User: A lone lysine sits among acidic and aromatic side chains at this site on ribosome hibernation promoting factor from Planctomycetota. My binder is an antibody Fv.

Target: MQVTVSARHMEVSQKLREYAEEKAQKFPHFYDRVLSAEIVFDVEGIRHRCDIIVRGDHHTTFVAKEEHENPYAAFDAAEKDLERQLNRHKERHRNRKHPGMDGSPGGA

Starting design: VH: QITLKESGPTLVKPTQTLTLTCTVSGFSLTEKLLNWIRQPPGKALEWLGVIANNGDTAYNAAFMSRLTITKDNSKNQVVLTMNNMDPVDTATYYCARIDFGVSTWVFDYWGQGTLVTVSS VL: DIQMTQSPSSLSASVGDRVTITCKASQDIGYELAWYQQKPGKAPKLLIYDDDTRATGVPDRFSGSGYGTDFTFTISSLQPEDIATYFCQQAYEFPLTFGQGTKLEIK

Backbone model:
Amino acid sequence: MQVTVSARHMEVSQKLREYAEEKAQKFPHFYDRVLSAEIVFDVEGIRHRCDIIVRGDHHTTFVAKEEHENPYAAFDAAEKDLERQLNRHKERHRNRKHPGMDGSPGGA
Amino acid sequence: QITLKESGPTLVKPTQTLTLTCTVSGFSLTEKLLNWIRQPPGKALEWLGVIANNGDTAYNAAFMSRLTITKDNSKNQVVLTMNNMDPVDTATYYCARIDFGVSTWVFDYWGQGTLVTVSS
Amino acid sequence: DIQMTQSPSSLSASVGDRVTITCKASQDIGYELAWYQQKPGKAPKLLIYDDDTRATGVPDRFSGSGYGTDFTFTISSLQPEDIATYFCQQAYEFPLTFGQGTKLEIK
Repeated sequence: MQVTVSARHMEVSQKLREYAEEKAQKFPHFYDRVLSAEIVFDVEGIRHRCDIIVRGDHHTTFVAKEEHENPYAAFDAAEKDLERQLNRHKERHRNRKHPGMDGSPGGA
Repeated sequence: QITLKESGPTLVKPTQTLTLTCTVSGFSLTEKLLNWIRQPPGKALEWLGVIANNGDTAYNAAFMSRLTITKDNSKNQVVLTMNNMDPVDTATYYCARIDFGVSTWVFDYWGQGTLVTVSS
Repeated sequence: DIQMTQSPSSLSASVGDRVTITCKASQDIGYELAWYQQKPGKAPKLLIYDDDTRATGVPDRFSGSGYGTDFTFTISSLQPEDIATYFCQQAYEFPLTFGQGTKLEIK
């Protein structure tokens, strides 16, 4: 999976970059069709923002946007939102592909 | 060359309002955050507040009822106003900047400071 | 508010000694800790940010380490010009807060 980290109106410290990259490597654990993650930091006034864009196969896209005074906290909130989105998509994708897997009659 | 310089009265009577001006050069107030920080004699630094590049402010709750920070971008000036001064407010007052090119909330340049004494 | 507790409050050391100062945060601040030097009658000067990154022009005898709540500042070989008070500062959230300082003297 490709991971990119960039910023607007600020620089990304080495530690923040490494933290974000390390955490993003776990996105395929929640949905293994993930191809890339783009992580963008920004600051406006006294608030940091973190946008995470995750792209999967078949043109799927997942977006989380969070704000906090602290960029690590903004990233952590966006990362958790992405985890929930990826898990939900995996369960819908799995159910659509294997409708009878959970013991229910398929197609009814 | 980046400089910050505090100016204003050095002696204030109790109950009076303190007004300090920080004049900056070498950077734009539309790009950096300016802070006021004070140091009572022999004590720790106390962060008072910030005025951000976009004009947003945040204040230390311990002071916010009597504290105002304003700026004039065209004059390169940031102004601290602190009401109802008390002898315990005697301190050296600094202005300091934050630049996101270094880190999040660290002070890369400081003024020389100005000692404000509050007494009758 | 995040409280920063610094230790020791003062110390005396000889030129060439290794000096260690600690700082403890009242909550997890990750790597977001800075160290400043303040010489008598002068404004503070930024030495270290992001826990262990030296600011431009700072000699390599100054270093930092830590994560979370426990942080250490080290001068590997004390020089006469290092007489100062040293402060930590958390850079995690407002209000930004400082340790009470460590006064370093040459004996």

Expert: The structures and binding changes here all come from computer prediction, with nothing measured at the bench. Numbering runs sequentially along each chain, not by an antibody scheme.

User: Light-chain D52 forms a salt bridge with target K15. Is D52→F predicted to strengthen or weaken binding?

Expert: Predicted to weaken it. The ring rests against K15 but cannot pair with its charge, which probably explains the loss.

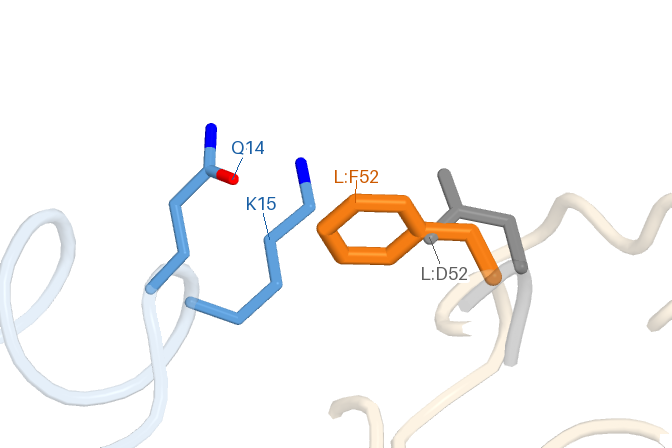
Light-chain D52→F beside target Q14 and K15, with the old side chain gray, the new one orange and target residues blue. The close-ups each come from a single predicted structure, whose polar contacts are dashed; the discussion ignores those that don't recur across predictions.

User: Light-chain Y92 lies against target N70 and hydrogen-bonds to it through the backbone. Rate Y92→E.

Expert: Harmful to predicted binding. Glutamate keeps the backbone bond and adds a hydrogen bond to N70, but that apparently cannot replace the ring's packing.

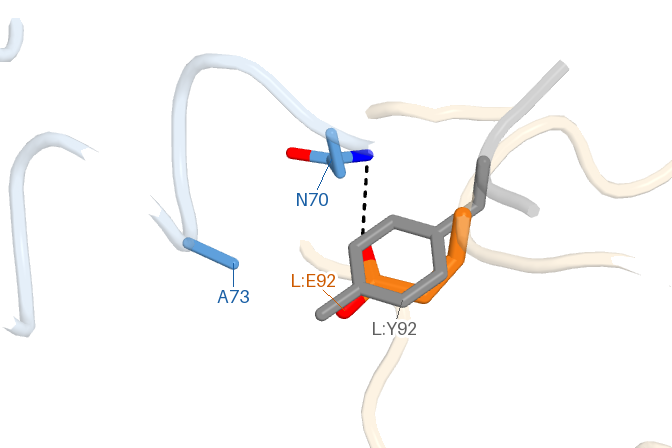
Light-chain Y92→E with target N70 and A73.

User: Heavy-chain N54 grazes target E44 and G45. Does N54→L make the binder stick better?

Expert: No, modelled binding gets worse. Leucine only brushes E44, and heavy-chain F100 loses contact with target M10, though neither is clearly the cause.

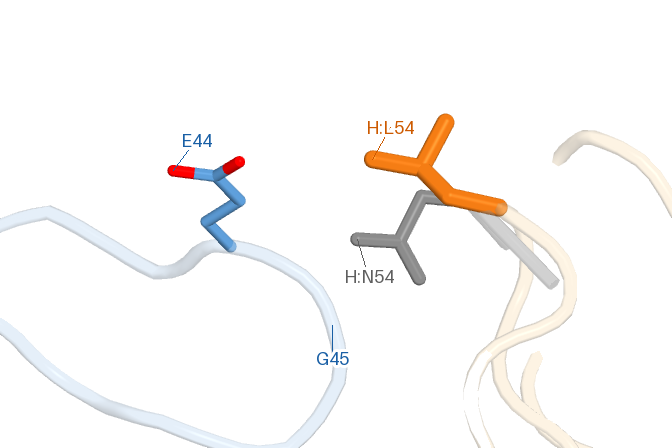
Heavy-chain N54→L near target E44 and G45.

User: Light-chain F94 contacts target I46 and E69, with a backbone hydrogen bond to E69. True or false: F94→G binds less tightly than the running best.

Expert: False; predicted binding is roughly equal. Glycine hardly reaches E69, so the ring seems dispensable despite its contacts.

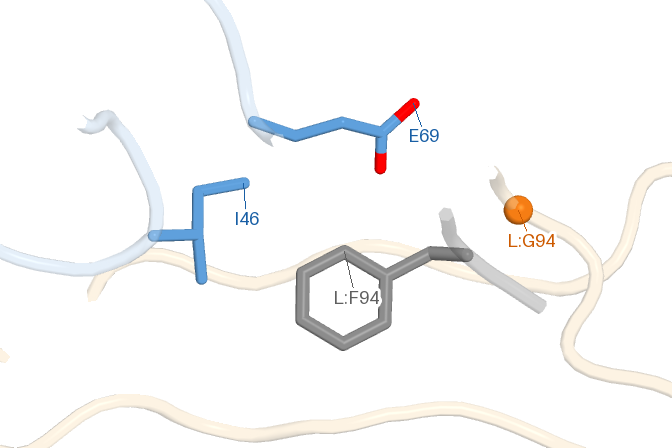
Light-chain F94→G with target I46 and E69.

User: Back to light-chain D52 and its salt bridge with target K15. Classify binding after D52→Y as increased, decreased or unchanged.

Expert: Decreased, in the prediction. Like phenylalanine, tyrosine trades the charge pair for packing against K15, suggesting that the negative charge matters.

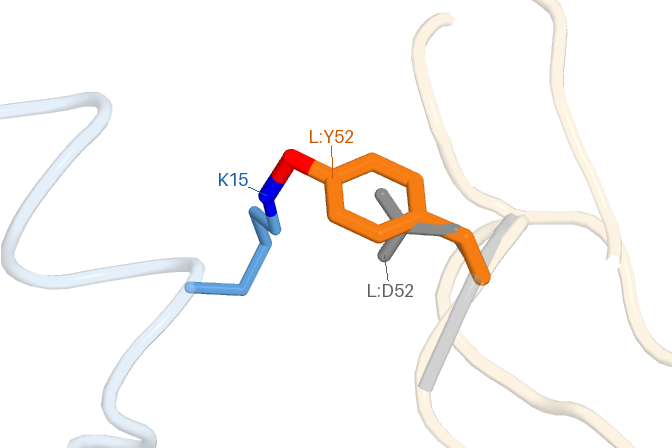
Light-chain D52→Y beside target K15, with the old binder overlaid on the new pose.

User: Heavy-chain T57 just reaches target I46. Does T57→I improve affinity?

Expert: No, computed affinity is steady. Isoleucine also only skims I46, probably too distant to bury its greasy surface.

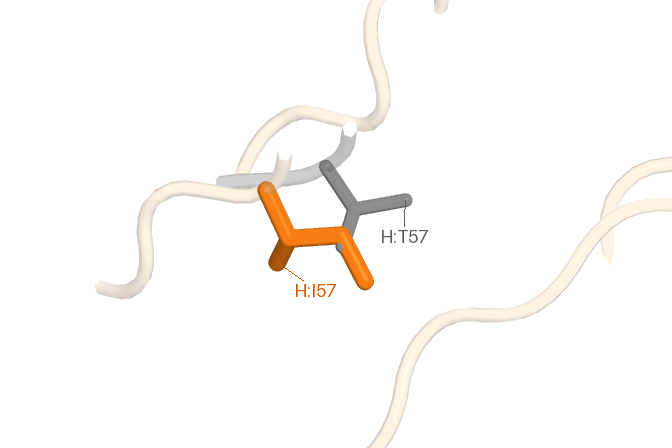
Heavy-chain T57→I, with no target residue close enough to draw.

User: Heavy-chain D56 brushes target G45. Is D56→K expected to strengthen or weaken binding?

Expert: Neither; predicted binding stays about the same. Lysine finds no lasting partner on the target, so charge here seems to matter little.

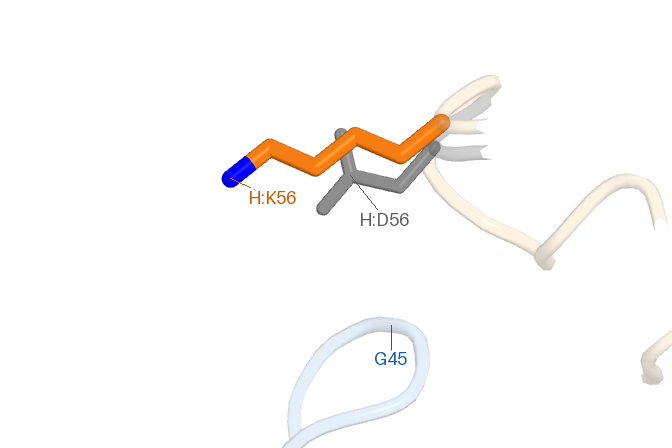
Heavy-chain D56→K near target G45.

User: Rate heavy-chain N54→I, at the asparagine that grazes target E44 and G45.

Expert: Most likely neutral, by the prediction. Isoleucine settles against both, and heavy-chain D56 gains a hydrogen bond to the backbone of target I46. Heavy-chain F100 loses target M10, so gains and losses may cancel.

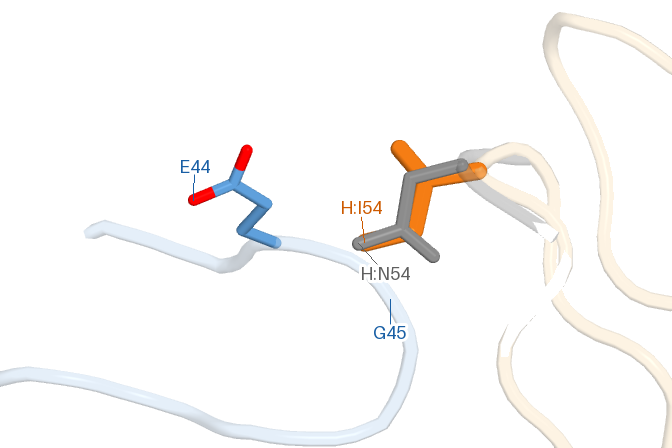
Heavy-chain N54→I with target E44 and G45.

User: Heavy-chain G101, in CDR-H3, scarcely meets target E11. Does G101→F make the binder hold on better?

Expert: Yes, predicted binding improves, and this variant replaces the start as the running best. The ring lies against target H9 and M10, plausibly covering loop surface that glycine leaves bare. Heavy-chain F100 also gains target H48, while heavy-chain W105 loses its packing on target E69 and light-chain F94 loses target I46.

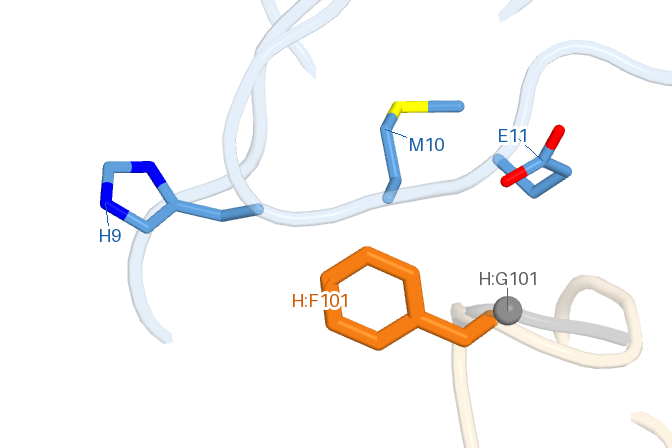
Heavy-chain G101→F with target H9, M10 and E11.

User: Heavy-chain T57 still skims target I46. True or false: adding T57→D to the running best loosens binding.

Expert: False; modelled binding is about equal. Aspartate stays as marginal as isoleucine does, which fits a position on the rim of the interface.

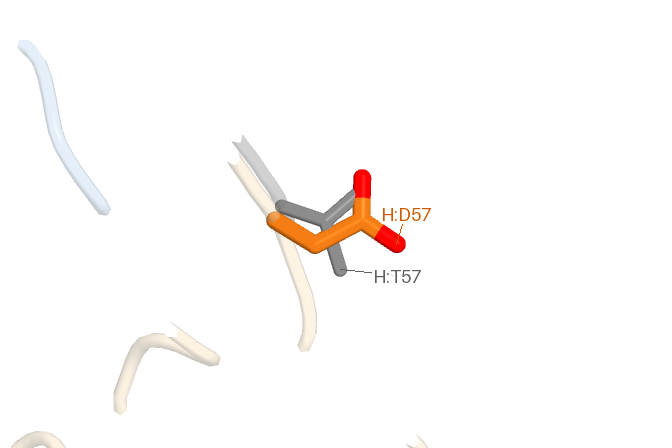
Heavy-chain T57→D, with no target residue near enough to show.

User: Heavy-chain A52 sits against target G45. How would you classify the effect of A52→P?

Expert: Predicted binding is decreased. Proline still meets G45, but heavy-chain F100 loses its packing on target M10 and H48 and its backbone hydrogen bond with target E11. Proline's rigid ring may shift how the neighboring loops sit.

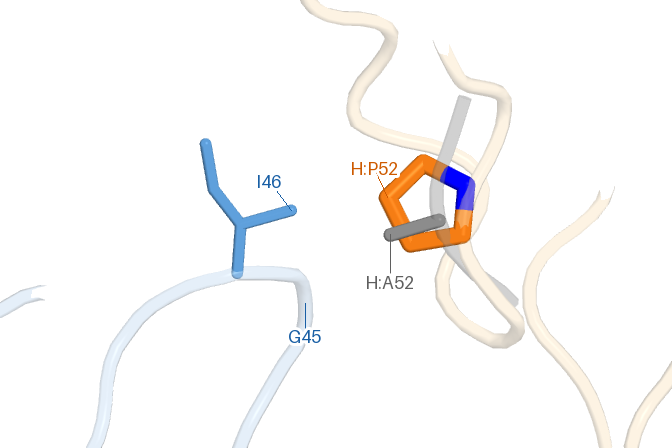
Heavy-chain A52→P beside target G45 and I46.

User: Light-chain E93 lightly touches target E69. Does E93→Q improve affinity?

Expert: No, expected affinity holds steady. Glutamine makes the same glancing contact, so any repulsion between the glutamates is probably minor.

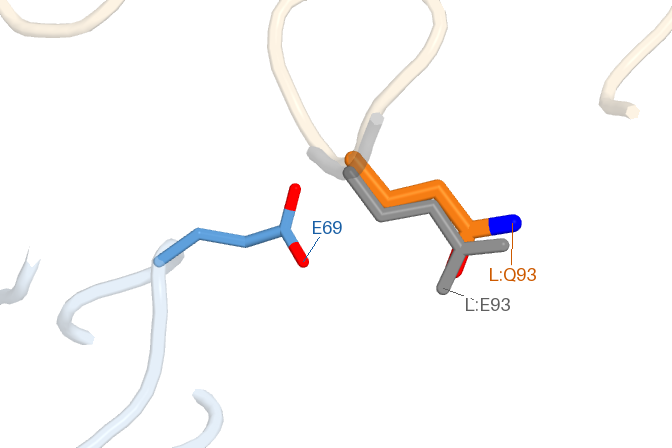
Light-chain E93→Q near target E69.

User: Heavy-chain N54 has only faint contact with target E44 and G45. Is N54→H predicted to strengthen or weaken binding?

Expert: Predicted to weaken it greatly. Histidine leans on E44, but the contacts do not explain so large a drop. With isoleucine tolerated and leucine harmful, shape may matter here.

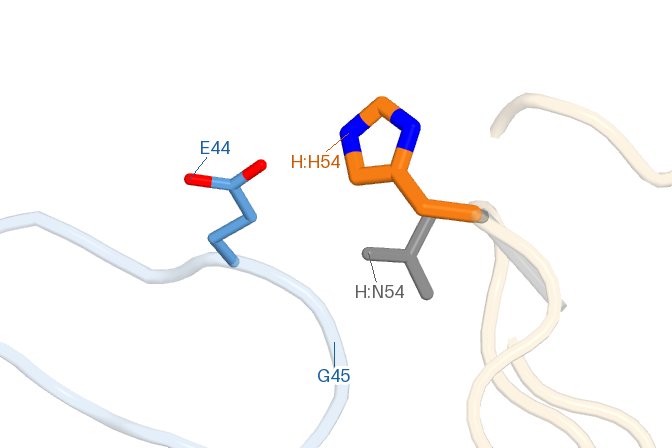
Heavy-chain N54→H with target E44 and G45.

User: Heavy-chain W105 rests on target I46 and H48 and hydrogen-bonds to the backbone of target E69. Rate W105→H.

Expert: Neutral for predicted binding. Histidine gives up the packing but keeps the hydrogen bond, as both rings can offer an NH. That bond may be the useful part, though new contacts elsewhere, such as heavy-chain F101 against target E11, could be compensating.

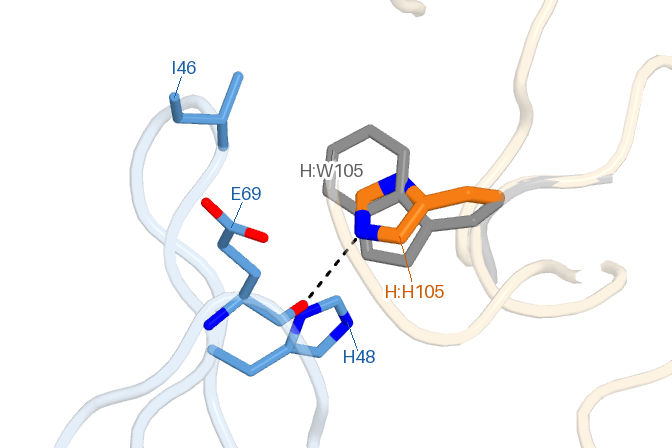
Heavy-chain W105→H with target I46, H48 and E69.

User: Light-chain G30, in CDR-L1, has no consistent contact with the target. Does G30→Y make the binder stick better?

Expert: Yes, computed binding improves, making this the running best. Tyrosine nestles against target Y19, Y72 and D76 and hydrogen-bonds to D76. A ring tipped with a hydroxyl likely suits this helical patch of aromatics beside an acid. Nearby, light-chain Y31 gains contact with target Y72, and the backbone bond to target N70 passes from light-chain Y92 to light-chain A91.

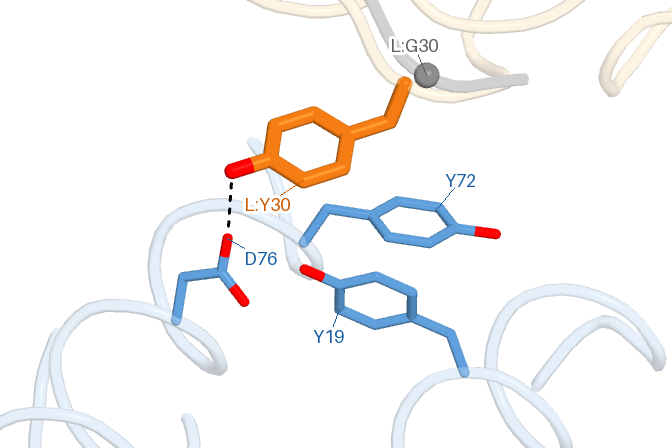
Light-chain G30→Y with target Y19, Y72 and D76.

User: Heavy-chain F101 covers target H9 and M10. True or false: F101→Y binds less tightly than the running best.

Expert: False; predicted binding is roughly equal, so phenylalanine stays. Tyrosine covers the same residues, suggesting that the ring does the work and the hydroxyl adds little.

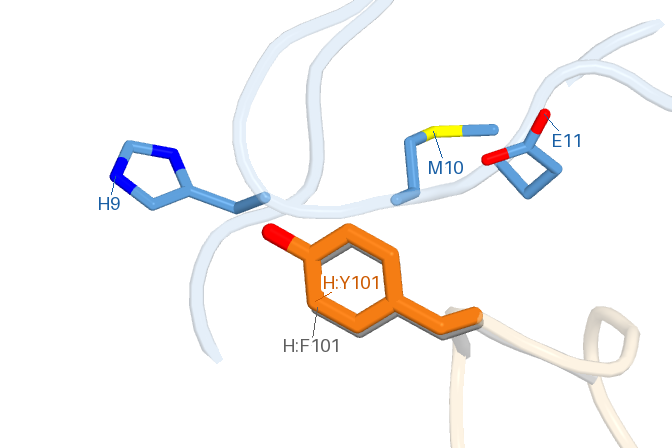
Heavy-chain F101→Y with target H9, M10 and E11.

User: Which variant is best overall?

Expert: The one carrying two swaps, heavy-chain G101→F and light-chain G30→Y. It is predicted to bind far better than the start, with a confidently modelled interface.

Final design: VH: QITLKESGPTLVKPTQTLTLTCTVSGFSLTEKLLNWIRQPPGKALEWLGVIANNGDTAYNAAFMSRLTITKDNSKNQVVLTMNNMDPVDTATYYCARIDFFVSTWVFDYWGQGTLVTVSS VL: DIQMTQSPSSLSASVGDRVTITCKASQDIYYELAWYQQKPGKAPKLLIYDDDTRATGVPDRFSGSGYGTDFTFTISSLQPEDIATYFCQQAYEFPLTFGQGTKLEIK

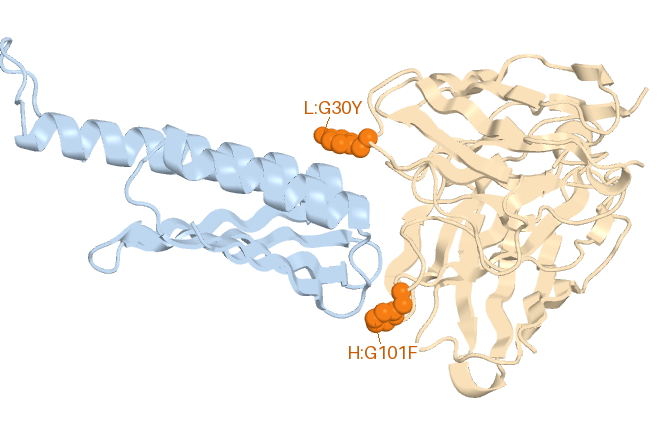
The whole final complex, with the target pale blue, the binder pale orange and side chains that differ from the start as orange spheres.

User: What does this target want from a binder?

Expert: The predictions favor aromatic rings in place of two glycines: phenylalanine or tyrosine at heavy-chain 101 against target H9 and M10, and tyrosine at light-chain 30 against target Y19, Y72 and D76. They also favor keeping an acid at light-chain 52 for target K15, tyrosine at light-chain 92 beside target N70, and alanine at heavy-chain 52 against target G45.

Heavy-chain F100 spans target M10, V43 and H48 in the final model, though no swap tests it. Heavy-chain 105 accepts tryptophan or histidine, each bonding to the backbone of target E69. The swaps tried at heavy-chain 56 and 57 and light-chain 93 and 94 change little.

The predictions argue against aromatics at light-chain 52, glutamate at light-chain 92, proline at heavy-chain 52, and leucine or especially histidine at heavy-chain 54.